Substitutions in a nanobody against a fungal complex I assembly factor

The site on this target poses a problem of mixed chemistry. Its helices and strands present nonpolar side chains such as L10, F53, V90 and L93 alongside the charged E51, R56 and E86. A binder has to cover the first group without leaving the second stripped of water and short of partners.

The target was NADH dehydrogenase [ubiquinone] 1 alpha subcomplex assembly factor 3, from Leotiomyceta: MASESTLSALNVLADVAGPSTAIDACLPDGFQLDNGMRITDGDGCLLVDGEVFSWRPWEAGKGGGDSRGGMRAMINEKGQWDVNEEVWGVLKLVWPKPDLLILGLGASVYPISPATRRQINLLGIRIEVQDTRNAAAQFNLLATERGVQEVAAALIPVGWKPKP

The starting binder was a 124-residue nanobody (VHH): QVQLVESGGGLVQTGDSLRLSCAASGRTFSIPTVGWFRQAPGKERELVAAIISSIYLIYYADFAKGRFTISRDNAKNMLYLRMSSLKPEDTAVYYCAARTELTLGFGAEEFDYWGQGTQVTVSS

Here is the predicted structure of the unmutated complex.
């Protein structure tokens, strides 16, 4: 018996195309997906249950603003990647929740704040932190091997410049 | 309490680009979800794209991915849809829509406020 995801159950169309959504390229200002979608303007990418979204975590909270492609404040005073919990809203709404979230933080790996790690762990989701290129490769592999319901990815473009 | 007015439709050729605009007025333009739908003759309204501002996401229907871009200008209370590489099958009435509840459903019945629509016709 196949478990129906919350995205399918919430969408009255129930015919959400579930073709694999693989990341073809990590670009300085976004992403190219194998379904033809191109994410631009420095937007992040969130992949959940076979769906892909443009994602703008820097717009939440005090550090959020209308910064485009530049210094988008997601690094706290301790040098940790830190975001408002609201940016995880899709993960709070989906059922079943993915077992693993792969987080790609741009051109390199940054530590995430304990608060940000807790936000995801409280949802029952394990988190793996990598640079965006490695995160995308791991997502493509694991989504194929385990299924799109089991693993999600949240990716920041490789051109993102952290603010010290 | 929210009024939406679309503009920018018209007759264009296959391969052209077109930008649709939606002017919002009233007290609630900060509504969590705004988006564009389209309806071809004899078909149901279908989602084109949506901005889910409260969780910082943008969603595109499969046919729109790679060709259409939704954006907004909060200072002007405007929502836009830039359509490129237009095809005859994109011919439809395009509607601006908004809703107040945060859900991930994108059926037309989930949306509370609608514009009157703007016709886009793409000739071969």
């Amino acid at each position: 018996m196949a478990s129906e995801s919350t995205l399918s159950a919430l969408n009255v169309l129930a015919d959400v195309a579930g073709p694999s959504t693989a990341i073809d390229a990590c670009l300085p200002d976004g992403f190219q997906l194998d379904n033809g979608m191109r994410i631009t303007d420095g937007d992040g990418c969130l992949l959940v249950d076979g769906e892909v979204f443009s994602w703008r975590p820097w717009e939440a909270g005090k550090g959020g603003g209308d910064s485009r492609g530049g210094m988008r404040a997601m690094i706290n005073e301790k040098g940790q990647w830190d975001v408002n919990e609201e940016v995880w809203g899709v993960l709070k709404l989906v059922w079943p929740k993915p077992d693993l979230l792969i987080l790609g933080l741009g051109a390199s790996v940054y530590p995430i704040s304990p608060a940000t790690r807790r936000q995801i762990n409280l949802l029952g989701i394990r988190i793996e932190v990598q640079d965006t290129r490695n995160a995308a490769a791991q997502f493509n592999l694991l989504a194929t091997e385990r299924g799109v319901q089991e693993v999600a990815a949240a990716l920041i473009p490789v051109g993102w410049k952290p603010k010290p | 309490q929210v009024q939406l007015v679309e503009s920018g439709g018209g007759l264009v050729q296959t391969g052209d680009s077109l930008r649709l605009s939606c002017a919002a007025s009233g007290r609630t333009f900060s509504i969590p979800t705004v988006g564009w739908f389209r309806q071809a003759p004899g078909k149901e309204r279908e989602l084109v794209a949506a901005i889910i501002s409260s969780i910082y996401l943008i969603y595109y229907a499969d046919f729109a991915k790679g060709r259409f871009t939704i954006s907004r200008d909060n200072a002007k209370n405007m929502l836009y849809l830039r359509m490129s590489s237009l095809k005859p099958e994109d011919t439809a009435v395009y509607y601006c829509a908004a809703r107040t509840e945060l859900t991930l459903g994108f059926g037309a019945e989930e949306f509370d406020y609608w514009g009157q629509g703007t016709q886009v016709t793409v000739s071969s």

All structures and binding outcomes here were computed, and none was measured. Residues are numbered sequentially along each chain, not by an antibody scheme. Each variant was built on the working design, the best so far, and compared with it. Initially that was the starting nanobody, which could not be placed on the target with confidence.

Variant 1. Due to L104→I in CDR3, the predicted interaction was undermined. Isoleucine keeps leucine's size but branches closer to the backbone. Neither design had a reliable pose, so contacts could not explain the difference, and L104 stayed.

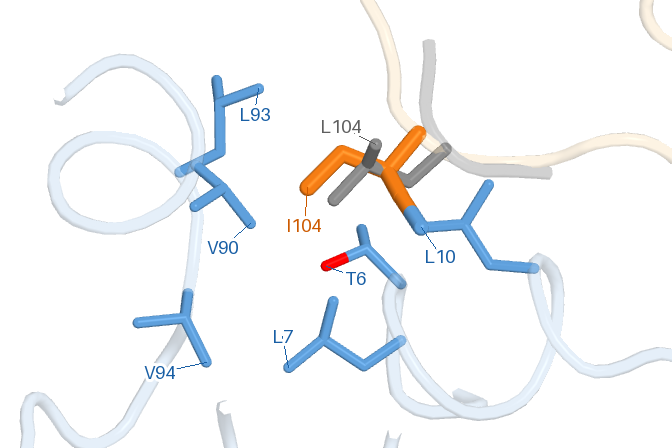
L104→I near target L7, V90 and L93, with the old side chain gray, the new one orange and target residues blue. Only one of the repeated predictions is pictured each time, with dashes for its possible hydrogen bonds; some don't hold up in repeat predictions, and the text doesn't count them.

Variant 2. With I55→R in CDR2, the binder was predicted to underperform the working design. A compact hydrocarbon became a long, positively charged side chain. The binding mode remained uncertain, and the substitution was dropped.

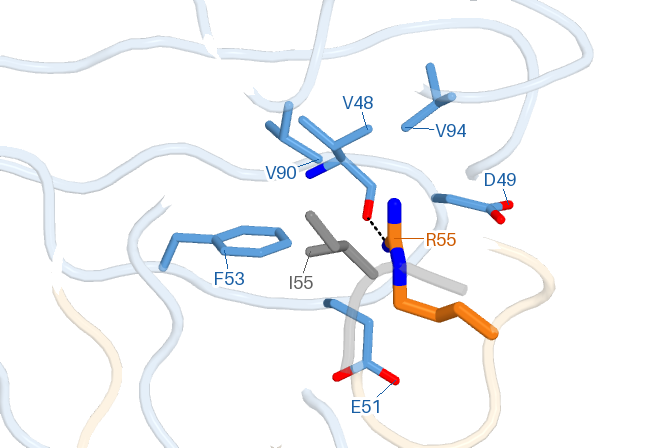
I55→R near target D49, E51 and F53, with the old binder overlaid on the new pose.

Variant 3. Where I55→Q was made, predicted affinity slipped, again without a dependable pose. A neutral amide had now failed to help, as had a charge. This suggested a preference for a nonpolar residue here, and I55 was retained.

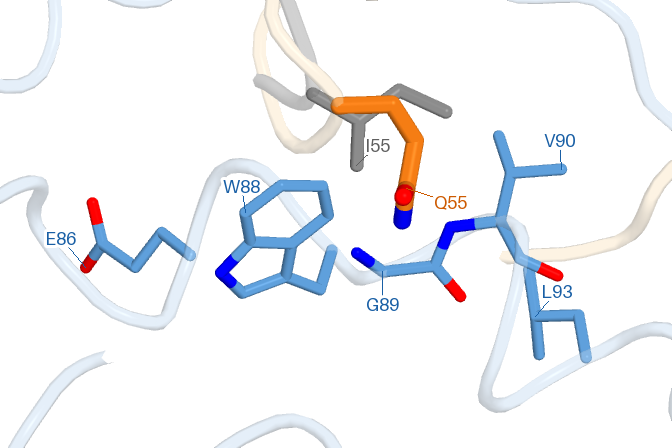
I55→Q near target E86, G89 and V90.

Variant 4. Due to L57→T and I58→F in CDR2, with L104→P and F106→N in CDR3, the modelled interaction was weakened. The set made two hydrophobic positions polar, added an aromatic ring and constrained the CDR3 backbone. No credible pose emerged to single out a cause, and all four were discarded.

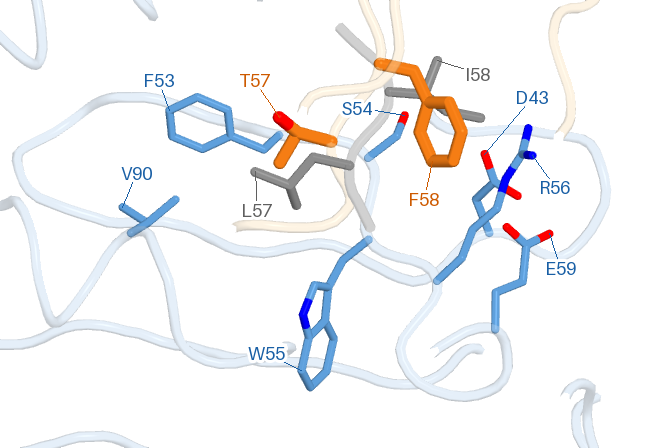
L57→T and I58→F near target F53, S54 and R56.

Variant 5. With L57→W in place, the binder fell short of the working design in the prediction. The large indole offered more nonpolar surface, yet the nanobody still had no settled position on the target. Leucine stayed.

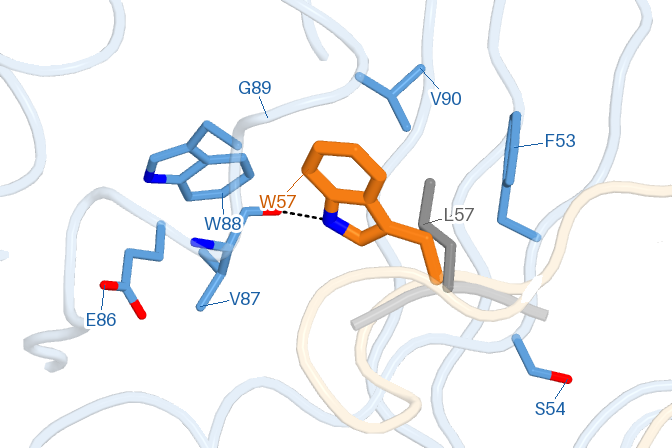
L57→W near target F53, V87 and V90.

Variant 6. Where Y56→F and L57→E were made together in CDR2, computed affinity declined. One removed a hydroxyl and the other introduced a negative charge. Their effects could not be separated, the pose was still unresolved, and neither was kept.

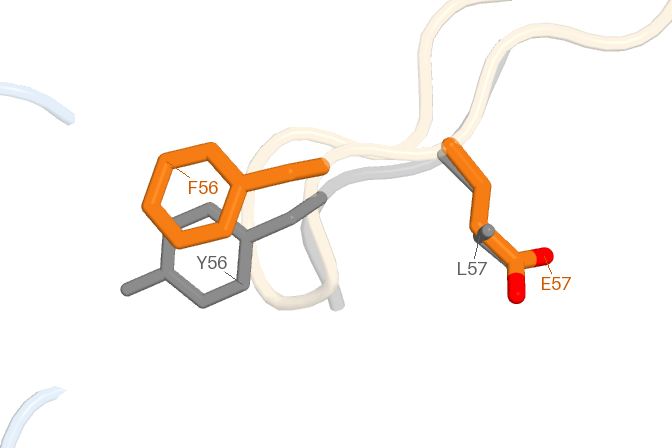
Y56→F and L57→E, with the old binder overlaid on the new pose and no target residue near enough to draw.

Variant 7. Due to L57→V, the predicted interaction was greatly reinforced. A confident pose appeared, with V57 resting against target F53, on a strand, and V90, on a helix. Valine is shorter than leucine, and its branching at the β-carbon favors an extended backbone. It plausibly fitted this nonpolar spot while helping CDR2 lie along the target's strand. This became the working design.

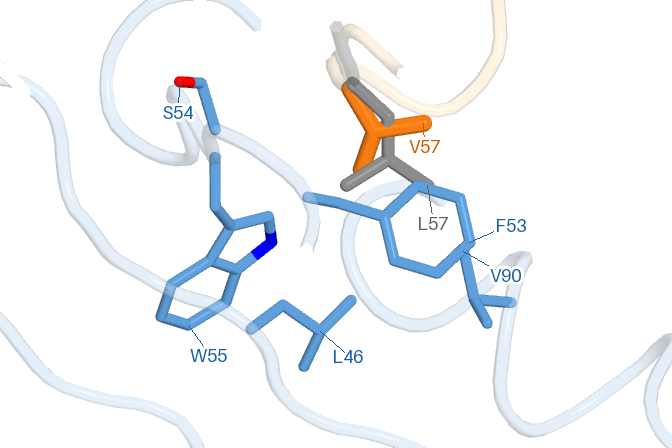
L57→V near target F53, W55 and V90.

Variant 8. With Y59→N in CDR2 and L104→V in CDR3, the binder was predicted to underperform the working design badly, and the pose became unreliable. Y59 had hydrogen-bonded to target E51 and packed against E51 and F53, while L104 had covered target V90 and L93. Both replacements were shorter and may have been unable to reach these partners. The pair was rejected.

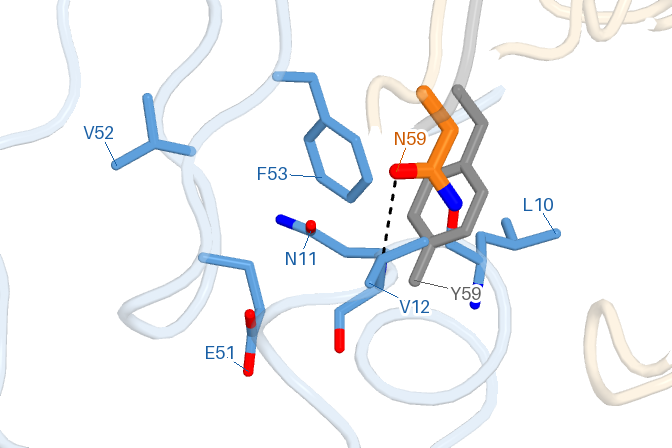
Y59→N near target L10, E51 and F53.

Variant 9. Where Y56→V and I58→D were made, predicted affinity climbed. Valine gave up tyrosine's hydrogen bond and packing with target E86, but kept contact with E59, A60 and V87 and added packing against target R56. D58 formed a salt bridge with that arginine and packed against target S54, although it lay near the like-charged target D43. The backbone hydrogen bonds from binder 56 to target R56 and binder 58 to target S54 both survived. The salt bridge may have helped, but it was not tested alone. Both substitutions entered the working design.

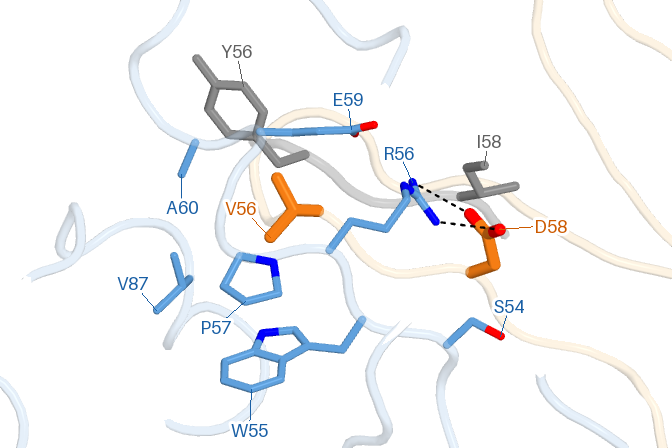
Y56→V and I58→D near target S54, R56, E59 and V87.

Variant 10. Due to I55→F, V56→R and D58→L in CDR2, with G105→L in CDR3, the modelled interaction was severely undermined. No trustworthy pose remained. I55 had lain against target G89 and V90, where a ring may have been too bulky. The set also removed the salt bridge and put a positive charge beside target R56. Any of these could have contributed, and nothing was carried forward.

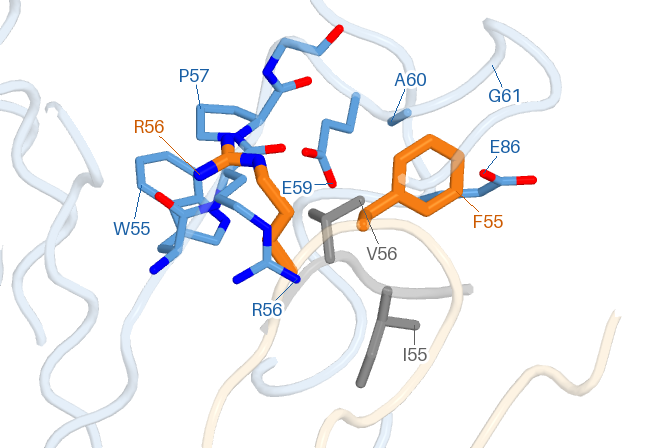
V56→R and I55→F near target R56, E59 and E86, with the variant overlaid on the earlier design's pose.

Variant 11. With V57→I, D58→I, G105→Q and the CDR3 substitution E110→D in place, the binder roughly matched the working design in the prediction. I57 still touched target F53 and V90 but lost the contact V57 had with W55, and binder I55 lost V90. I58 kept its backbone bond to target S54 while shedding both the salt bridge and the proximity of like charges, changes that may have offset each other. Q105 and D110 made no lasting contact. The salt bridge thus appeared dispensable, and the working design stood.

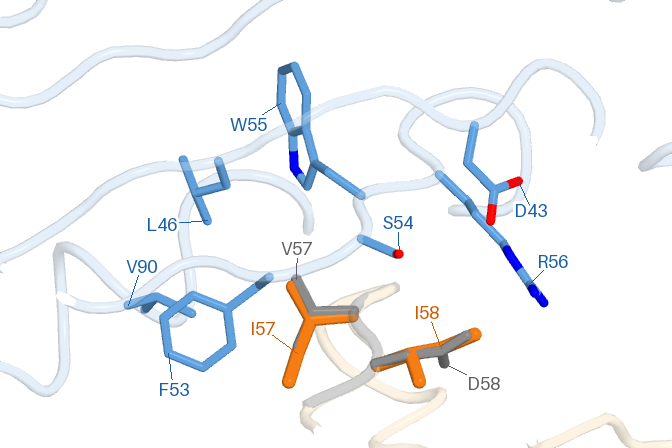
V57→I and D58→I near target F53, S54, R56 and V90.

Variant 12. Where I55→V, D58→R, Y59→L and E110→H were combined, computed affinity dropped sharply, and the pose became uncertain. Arginine at binder 58 could have repelled target R56, leucine at 59 could not hydrogen-bond to target E51, and valine at 55 offered less packing surface. E110 had had no steady partner. With the causes entangled, all four were dropped.

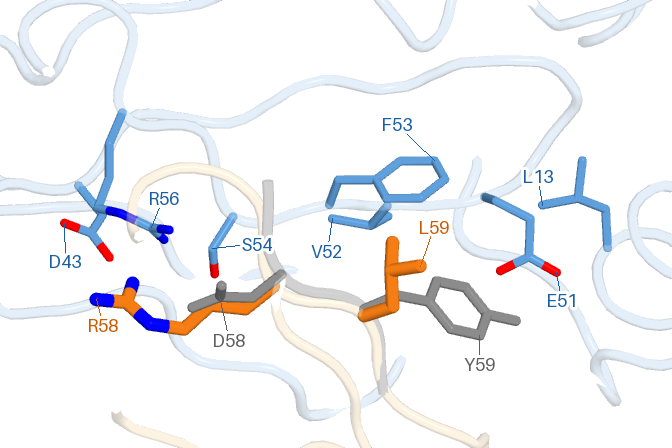
Y59→L and D58→R near target E51, F53 and R56, with the variant overlaid on the earlier design's pose.

Variant 13. Due to S54→N, V56→W, D58→N and Y59→F, all in CDR2, the predicted interaction was greatly weakened. The binder could no longer be placed reliably. Its S54 had only grazed target E86, so likelier causes were the bulk of tryptophan or the loss of the Y59 hydroxyl that bonded to target E51. Neither was isolated, and the set was discarded.

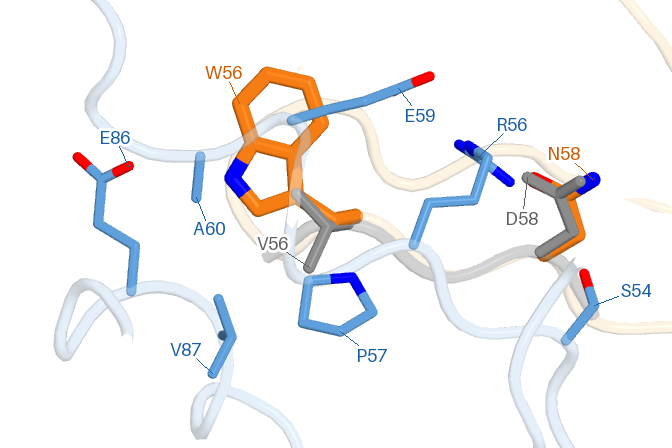
V56→W and D58→N near target S54, R56, E59 and E86.

Variant 14. With I51→F, S54→H and V56→I in CDR2 and G105→E in CDR3, the binder was predicted to fall far below the working design. Yet I56 kept all of valine's partners, and binder positions 51 and 54 still only brushed the target. E105 lost a faint contact with target A9, and binder R72 came near target R56, a possible repulsion. These small changes did not readily explain so large a loss. The working design was unchanged.

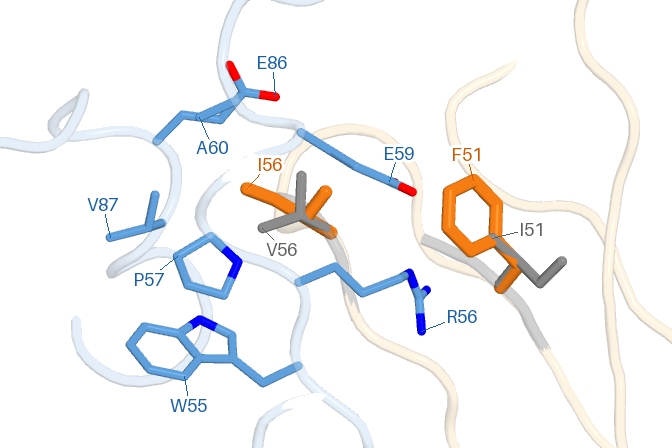
V56→I and I51→F near target R56, E59, A60 and V87.

Variant 15. Where P32→T in CDR1 was joined by V56→F, D58→N and G105→L, predicted affinity rose. F56 traded packing on target R56 for packing on E86 while keeping E59, A60 and V87. N58 replaced the salt bridge with a hydrogen bond to target R56, with no negative charge to oppose target D43, and both backbone bonds held. L105 lightly touched target T6, A9 and L10, while position 32 stayed out of steady contact. No single substitution could be credited, and all four were carried forward. D58→N and G105→L had each appeared in a rejected set, which shows how little a group reveals about one member.

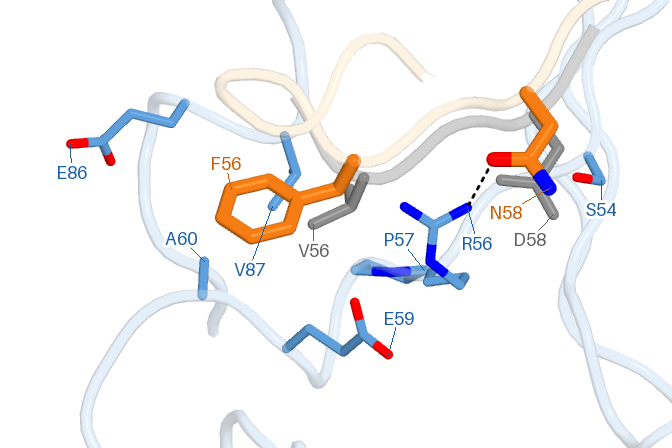
V56→F and D58→N near target S54, R56, E86 and V87.

Variant 16. Due to F56→R alone, the predicted interaction was severely undermined. Arginine gained a salt bridge with target E86 and a hydrogen bond to the backbone of target E59, but lost the ring's packing on A60, E86 and V87. The pose shifted, costing N58 its bond to target R56 and L104 its contact with target L7. New polar bonds apparently could not repay the lost fit, and F56 stayed.

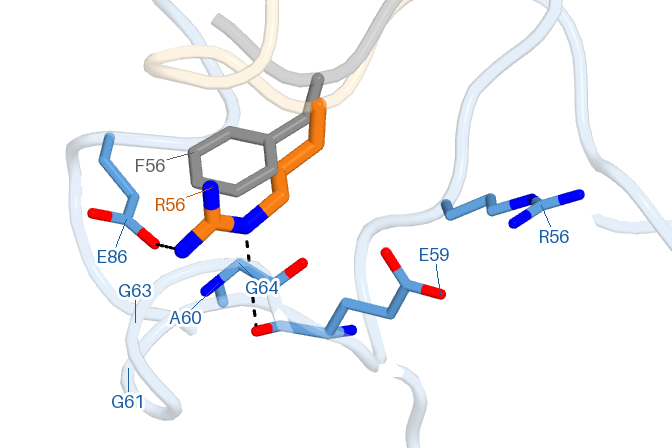
F56→R near target R56, E59, A60 and E86.

The best design overall was variant 15, carrying P32→T, Y56→F, L57→V, I58→N and G105→L. It had a confident modelled interface and was predicted to bind far better than the start.

Its sequence was: QVQLVESGGGLVQTGDSLRLSCAASGRTFSITTVGWFRQAPGKERELVAAIISSIFVNYYADFAKGRFTISRDNAKNMLYLRMSSLKPEDTAVYYCAARTELTLLFGAEEFDYWGQGTQVTVSS

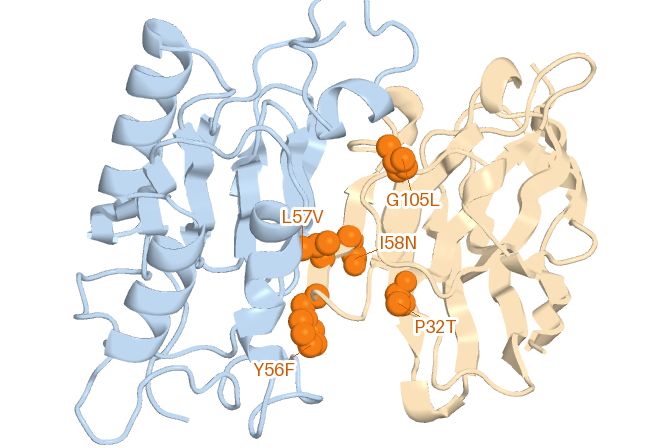
The final complex, with the target pale blue, the binder pale orange and side chains that differ from the start shown as orange spheres.

The predictions favor a binder whose CDR2 pairs backbone to backbone with target S54 and R56, through binder positions 58 and 56. Between them, position 57 wants a compact, β-branched hydrophobe against target F53 and V90. Valine gave the one large gain traceable to a single substitution, and isoleucine was tolerated in combination. Position 56 suits an uncharged residue that packs against target E59, A60 and V87, with phenylalanine in the best design. Position 58 accepted several chemistries, ending with an asparagine bonded to target R56.

Around this core, the models favor keeping I55 against target G89 and V90, and Y59 against target F53 and bonded to E51. Every variant lacking Y59 fared far worse, though each carried other changes. In CDR3, nonpolar L102, L104 and F106 cover the target's helices, with L104 spanning T6, L7, V90, L93 and V94. Framework residues Y60 and K65 rest on target M37, and K65 forms a salt bridge with target E51, although neither was varied.

The predictions argue against arginine at binder 56 and, less firmly, against leucine or tryptophan at 57 and polar residues at 55. At this site they favor close packing and intact backbone pairing over a salt bridge gained at the expense of fit.